# Mutating a minibinder against Spiroplasma methionyl-tRNA formyltransferase

The target is methionyl-tRNA formyltransferase from Spiroplasma, possibly a single domain of the enzyme. Its binding site combines a largely hydrophobic helix, strands with several polar side chains, and the surrounding loops.

Target sequence: MKNNKIDWTKPDQEVVTFINTTPKAYTLLDDKKWYISKARVLFPDETFVMVMKIFFPGEVINSDEEGIYVQTGTGMIKILVLQPPGQEMAPAGTFYLTDQGLRLGKWFDCTSFEKK

Starting binder, 93 residues: NPLTKEERERAKEFFMRTEEIIERKAKEKGLKISVNEKLMMIAHLAALNPEGFPGLTPEDIKEIEEAFKKFAKKLSEEKIELVKEVLEELRSQ

Backbone model:
Amino acid sequence: MKNNKIDWTKPDQEVVTFINTTPKAYTLLDDKKWYISKARVLFPDETFVMVMKIFFPGEVINSDEEGIYVQTGTGMIKILVLQPPGQEMAPAGTFYLTDQGLRLGKWFDCTSFEKK
Amino acid sequence: NPLTKEERERAKEFFMRTEEIIERKAKEKGLKISVNEKLMMIAHLAALNPEGFPGLTPEDIKEIEEAFKKFAKKLSEEKIELVKEVLEELRSQ
Repeated sequence: MKNNKIDWTKPDQEVVTFINTTPKAYTLLDDKKWYISKARVLFPDETFVMVMKIFFPGEVINSDEEGIYVQTGTGMIKILVLQPPGQEMAPAGTFYLTDQGLRLGKWFDCTSFEKK
Repeated sequence: NPLTKEERERAKEFFMRTEEIIERKAKEKGLKISVNEKLMMIAHLAALNPEGFPGLTPEDIKEIEEAFKKFAKKLSEEKIELVKEVLEELRSQ
């Protein structure tokens, strides 16, 4: 069964590759689909041992005008382009500081596959 | 080494409290702090306050401080002062 759901438990590079190469890659937040079409890994000077100890895969750590920082199995990645529920696919900065913006305290669903 | 649930909750409480102080003081000073800058500042402050942030080994602290030393060369004097003020507030609590 083909599954376009993002598995946040995978290594950062694998999550980014999945997002960037899978049409309609999605995750769930509060049981609603969020589509993600572009992301990048963070380079070594952006990842710290503290972060790996306290954040779970799928946890939103912060956001800025460029993107949304999310933990994976091996480090943070940055979401660059996404589609919140009821919105058009757009650069993440479109939603920054709006009611669709994401900050610490939000968790994307962290399951590998949906069974269907 | 994995943290216990209680250690993780305490570490997250430290992270969130420190982030709030950084954001508030940065706003008061009219400074823009990037997410990467904020994370480096929090890591530095955690390394300086290991009783408040459980689970950091001596090796972790060394790694954090070496990274912060290099990173701090890129910070403005105003941002360096911000870190000092945050540390003072953390220690006053």

From the binder's first helix, Phe15 rests against target Ile54, Phe55 and Leu104. The second helix covers target Phe48, Met50, Tyr69 and Met76, and the third reaches target Val49 and Lys53.

Each variant is compared with the reference, meaning the best design so far. All structures and outcomes here are a prediction model's reading of the interface, not laboratory measurements.

## E19S

Modelled with the target, the E19S variant seems no different as a binder. Glu19, in the binder's first helix, hydrogen bonds to target Asn62, whereas the shorter serine finds no lasting partner. Binder Ala11 newly meets target Ile54, which may offset the loss. The starting design remains the reference.

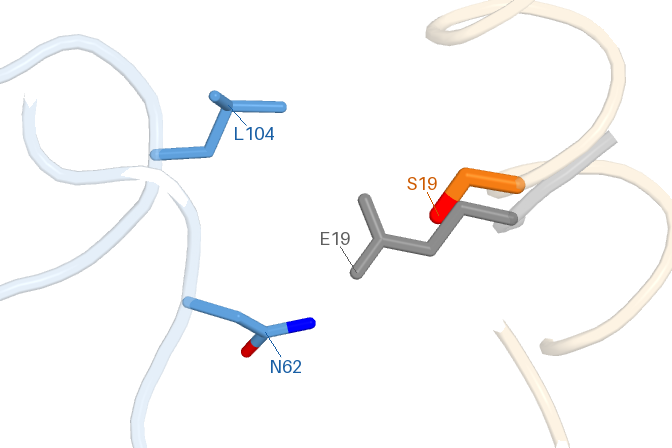
E19S beside target Asn62 and Leu104, with the old side chain gray, the new one orange and target residues blue. Dashes in these pictures mark polar contacts in a single prediction; the text counts only contacts that most of the models share.

## V35L

Set against the reference, V35L is a weaker predicted binder and is dropped. Val35, in the binder's second helix, nestles against target Asn62, Asp64 and Tyr69. With leucine, the binder cannot be placed reliably. Both residues are hydrophobic, so size or shape may be the problem.

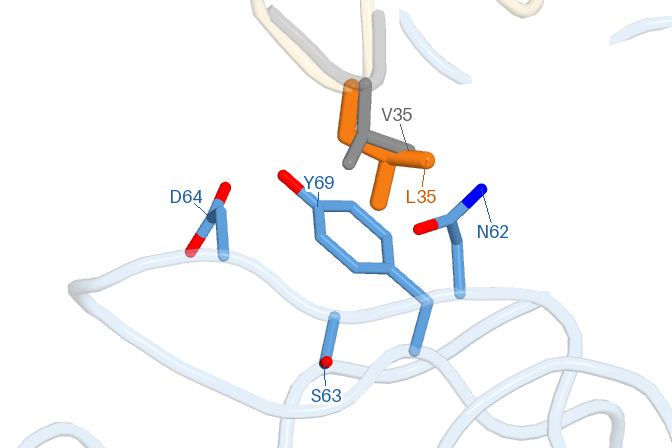
V35L laid onto the reference pose, near target Asn62, Ser63, Asp64 and Tyr69.

## V35Q

With V35Q in place, the binder is expected to hold the target more loosely. Glutamine could in principle hydrogen bond to valine's polar neighbours, target Asn62 and Asp64, but the modelled complex is too uncertain to show any replacement contacts. Valine stays.

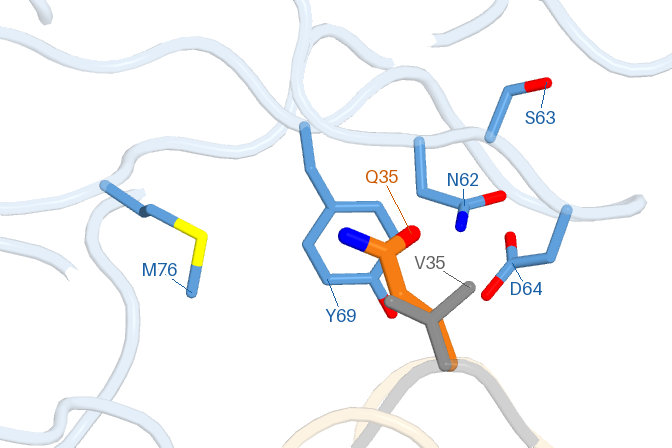
V35Q overlaid on the reference pose, with target Asn62, Asp64, Tyr69 and Met76.

## M40I

The predicted effect of M40I on binding is neutral. In the binder's second helix, methionine and isoleucine both lie against target Phe48, suggesting that this ring accepts either hydrophobic shape. The mutation is not kept.

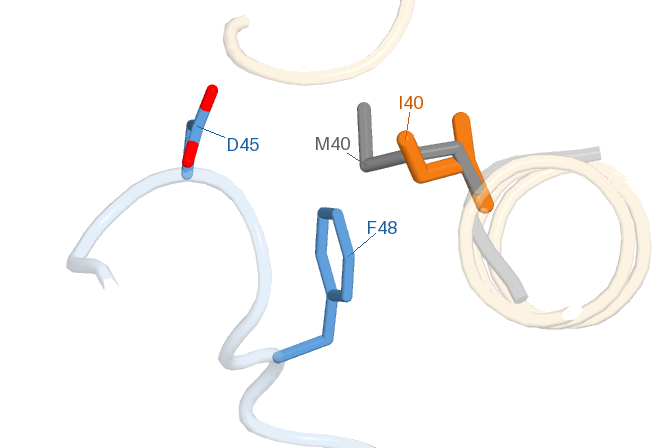
M40I beside target Asp45 and Phe48.

## F53W

The takeaway for F53W is that computed binding holds steady. Phe53, in a binder loop, contacts target Met50 and Ile54, while the bulkier tryptophan keeps only Ile54. Gains elsewhere may compensate: binder Leu3 and Ala11 meet target Ile54, and binder Asn36 meets target Phe48. The reference is unchanged.

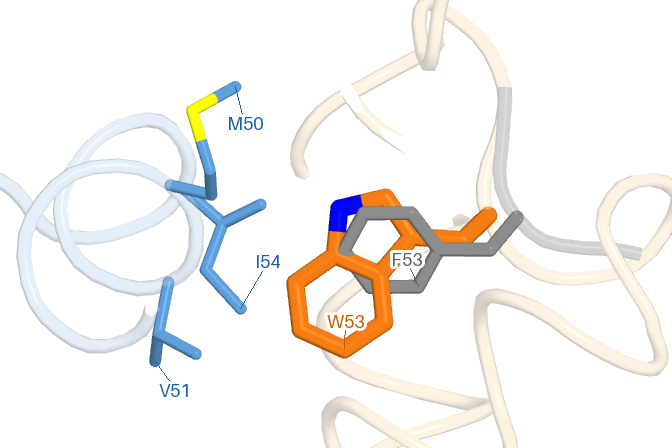
F53W with target Met50, Val51 and Ile54.

## K74G

For K74G, the predicted verdict is neutral. Neither lysine nor glycine at this spot in the binder's third helix engages the target consistently, which probably explains the indifference. Lysine is retained.

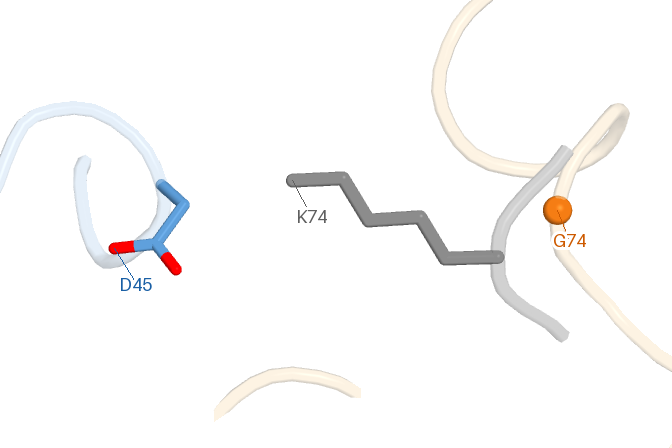
K74G shown with target Asp45.

## V35S

In the modelled complex, V35S appears to be a weaker binder and is set aside. Serine is small and polar, so it plausibly cannot fill the space valine occupies against target Asn62, Asp64 and Tyr69. No dependable pose emerges to confirm this.

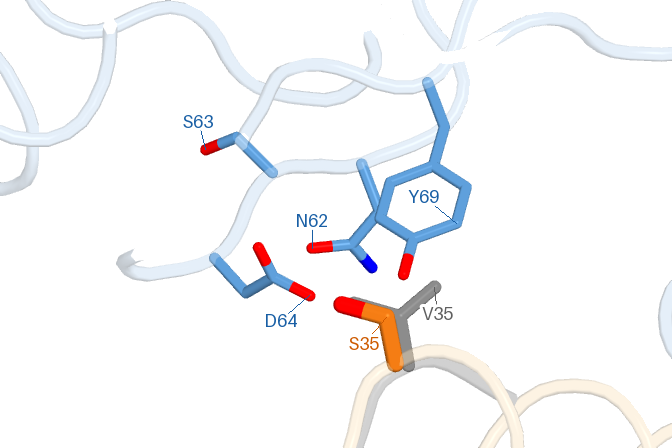
V35S placed on the reference pose, near target Asn62, Ser63, Asp64 and Tyr69.

## L3V

Compared with the reference, L3V is predicted to be an equivalent binder. Leu3, in a binder loop, only grazes target Lys53 and Ile54, so little seems lost when the shorter valine falls out of contact. Binder Asn36 gains a hydrogen bond to the backbone of target Asp45. Leucine stays.

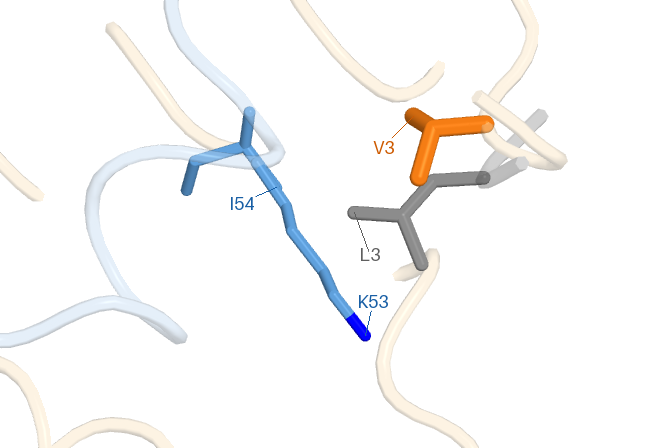
L3V near target Lys53 and Ile54.

## D60F

Carrying D60F, the binder is expected to bind much as before. Asp60, in its third helix, touches target Val49 and forms a salt bridge with target Lys53. Phenylalanine instead lies against target Val51 and Met52, and the pose shifts.

Binder Glu19 and Glu23 now pair with target Arg103, and binder Lys38 hydrogen bonds to target Asn62, while binder Ala43 leaves target Met50. These exchanges apparently balance, and the mutation is not kept.

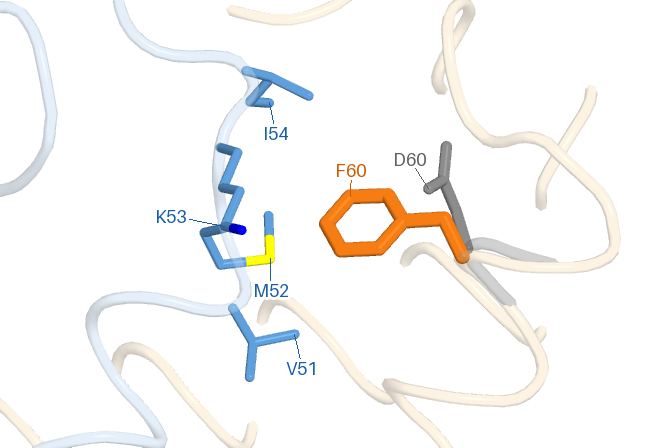
D60F with the old binder laid onto the new pose, beside target Val51, Met52, Lys53 and Ile54.

## F15I

F15I has a neutral effect on modelled binding. Isoleucine in the binder's first helix retains the ring's contacts with target Phe55 and Leu104 but gives up Ile54. The binder repositions, perhaps compensating as its Glu19 forms a salt bridge with target Arg103 and its Asn36 reaches target Phe48. The reference keeps phenylalanine.

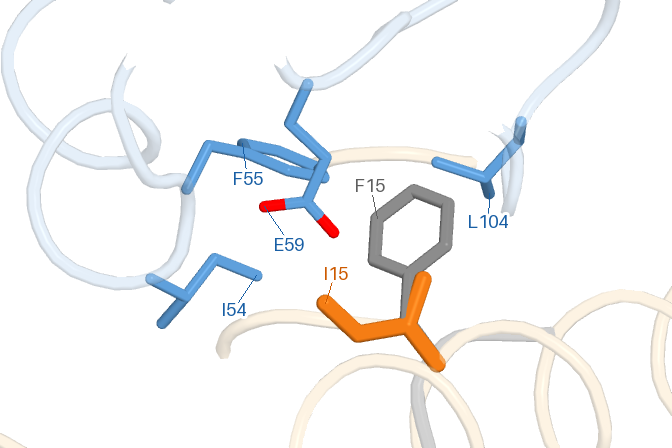
F15I with the old binder overlaid on the new pose, near target Ile54, Phe55, Glu59 and Leu104.

## V35H

The upshot of V35H is that predicted binding deteriorates. Histidine's polar ring may fit poorly where the compact valine meets target Asn62, Asp64 and Tyr69, though the binder's placement is too doubtful to tell. The starting design is still the reference.

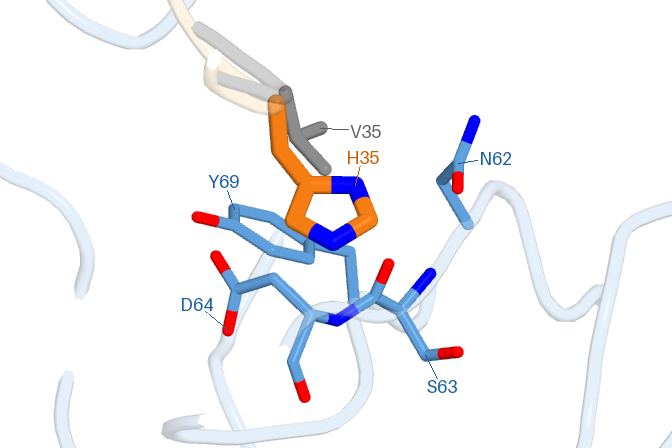
V35H laid onto the reference pose, with target Asn62, Ser63, Asp64 and Tyr69.

## E19Q

The computed verdict on E19Q is a gain. Glutamine preserves glutamate's hydrogen bond to target Asn62 without the negative charge. Elsewhere, binder Arg8 meets target Ile54, binder Lys12 meets target Phe55, and the backbone of binder Gly55 hydrogen bonds to target Lys53.

Serine also removes the charge yet brings no gain, so the benefit may require both neutrality and enough length to reach Asn62. This variant becomes the reference.

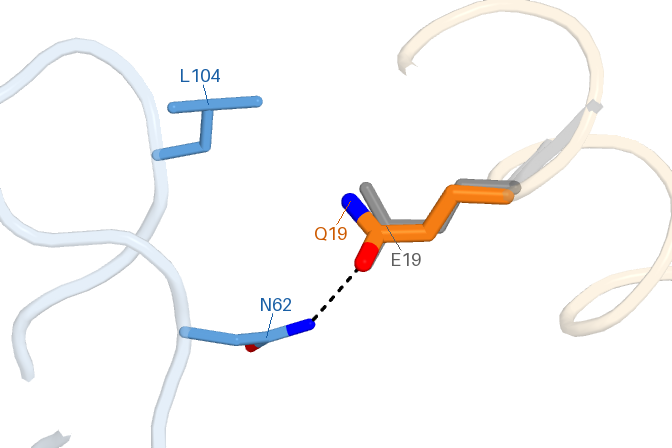
E19Q beside target Asn62 and Leu104.

## D60E

Modelled on the E19Q background, D60E looks like a stronger binder. Aspartate and glutamate both touch target Val49 and form a salt bridge with target Lys53, so the contacts alone do not explain the difference. The extra methylene may let the charges pair more comfortably. D60E is carried forward.

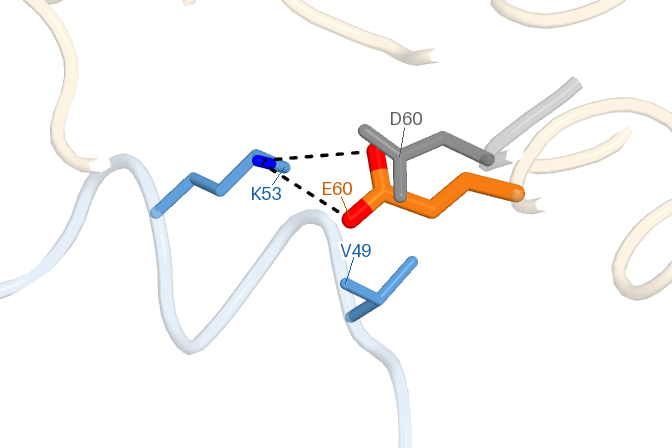
D60E with target Val49 and Lys53.

## N36L

Against the E19Q+D60E reference, N36L is predicted to be a far stronger binder. Asn36, in the binder's second helix, merely brushes target Asp45, Glu46 and Phe48. Leucine settles against target Glu46 and Tyr69, probably burying nonpolar surface on the glutamate's carbon chain and the tyrosine ring. N36L joins the reference.

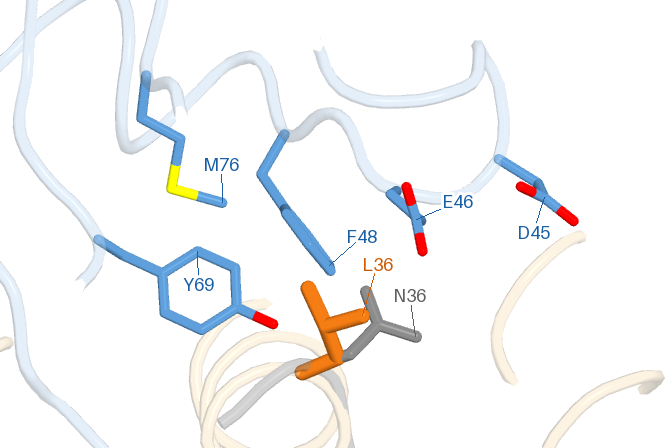
N36L among target Asp45, Glu46, Phe48, Tyr69 and Met76.

## V35Q on E19Q+D60E+N36L

Once V35Q is added, the binder is expected to bind far more loosely. In the reference, Val35 fits against target Asn62, Ser63, Asp64 and Tyr69, and its backbone hydrogen bonds to Asp64. Glutamine hydrogen bonds to Asn62 and still touches Asp64, but loses the rest.

Binder Leu36 also leaves target Tyr69, binder Phe15 leaves target Met50, and binder Lys32 loses its salt bridge to target Glu65. New contacts from binder Ala11, Leu56 and Glu60 to the target helix do not make up the difference. The longer side chain seems to unseat its neighbours, and the mutation is discarded.

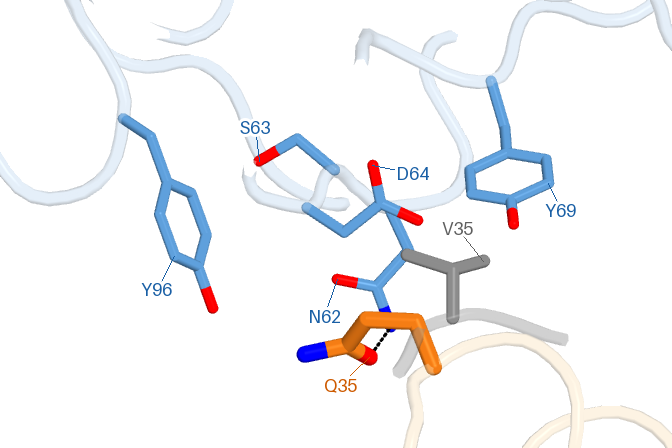
V35Q near target Asn62, Ser63, Asp64, Tyr69 and Tyr96.

## F15V

The effect of F15V on predicted binding is strongly detrimental. Binder Phe15 spans target Met50, Ile54, Phe55 and Leu104, while valine reaches only Ile54. Binder Leu39 also trades target Met50 for Ile61. Valine is probably too small for this hydrophobic patch. The somewhat larger isoleucine is tolerated, although that comparison uses the starting design. Phenylalanine stays.

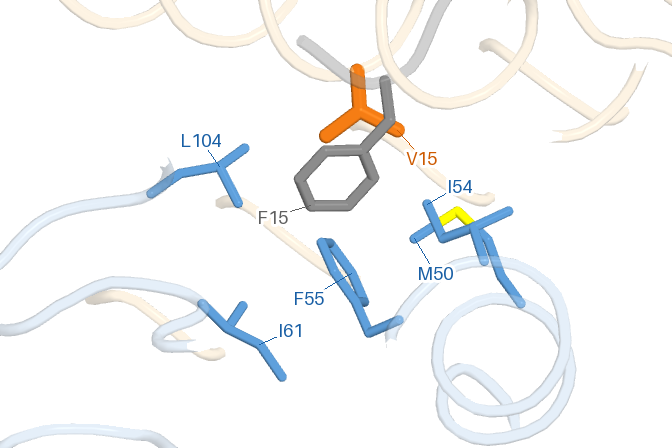
F15V among target Met50, Ile54, Phe55, Ile61 and Leu104.

## The final design: E19Q+N36L+D60E

The best design overall is E19Q+N36L+D60E. It is predicted to bind far better than the start, and its interface is modelled with confidence.

Final sequence: NPLTKEERERAKEFFMRTQEIIERKAKEKGLKISVLEKLMMIAHLAALNPEGFPGLTPEEIKEIEEAFKKFAKKLSEEKIELVKEVLEELRSQ

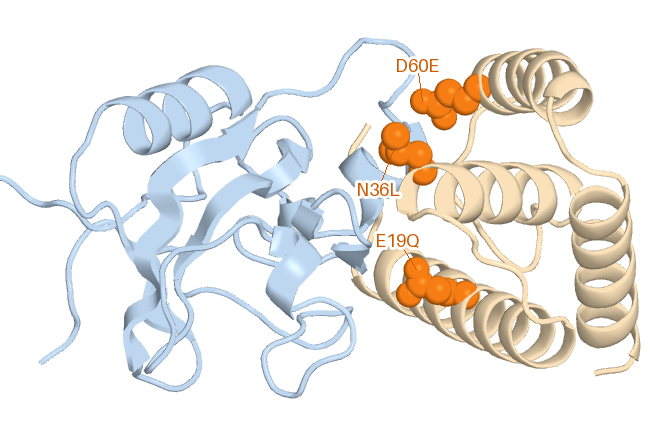
The whole final complex, with the target pale blue, the binder pale orange and the E19Q+N36L+D60E side chains as orange spheres.

## What this target wants from a binder

The predictions favor a hydrophobic centre. Binder position 15 calls for a sizeable nonpolar side chain reaching target Phe55 and Leu104, while compact Val35 and neighbouring Leu36 share target Tyr69. Binder Leu39, Met40, Ile42, Ala43 and Phe53 cover the surface around target Phe48 and Met50, with isoleucine tolerated at 40 and tryptophan at 53.

Among the polar contacts, they favor a neutral glutamine at binder position 19, facing target Asn62, and a glutamate at 60, facing target Lys53. The changes tried at binder positions 3 and 74 make little difference. The predictions argue against shrinking Phe15 to valine, and against replacing Val35, where leucine, glutamine, serine and histidine all weaken modelled binding.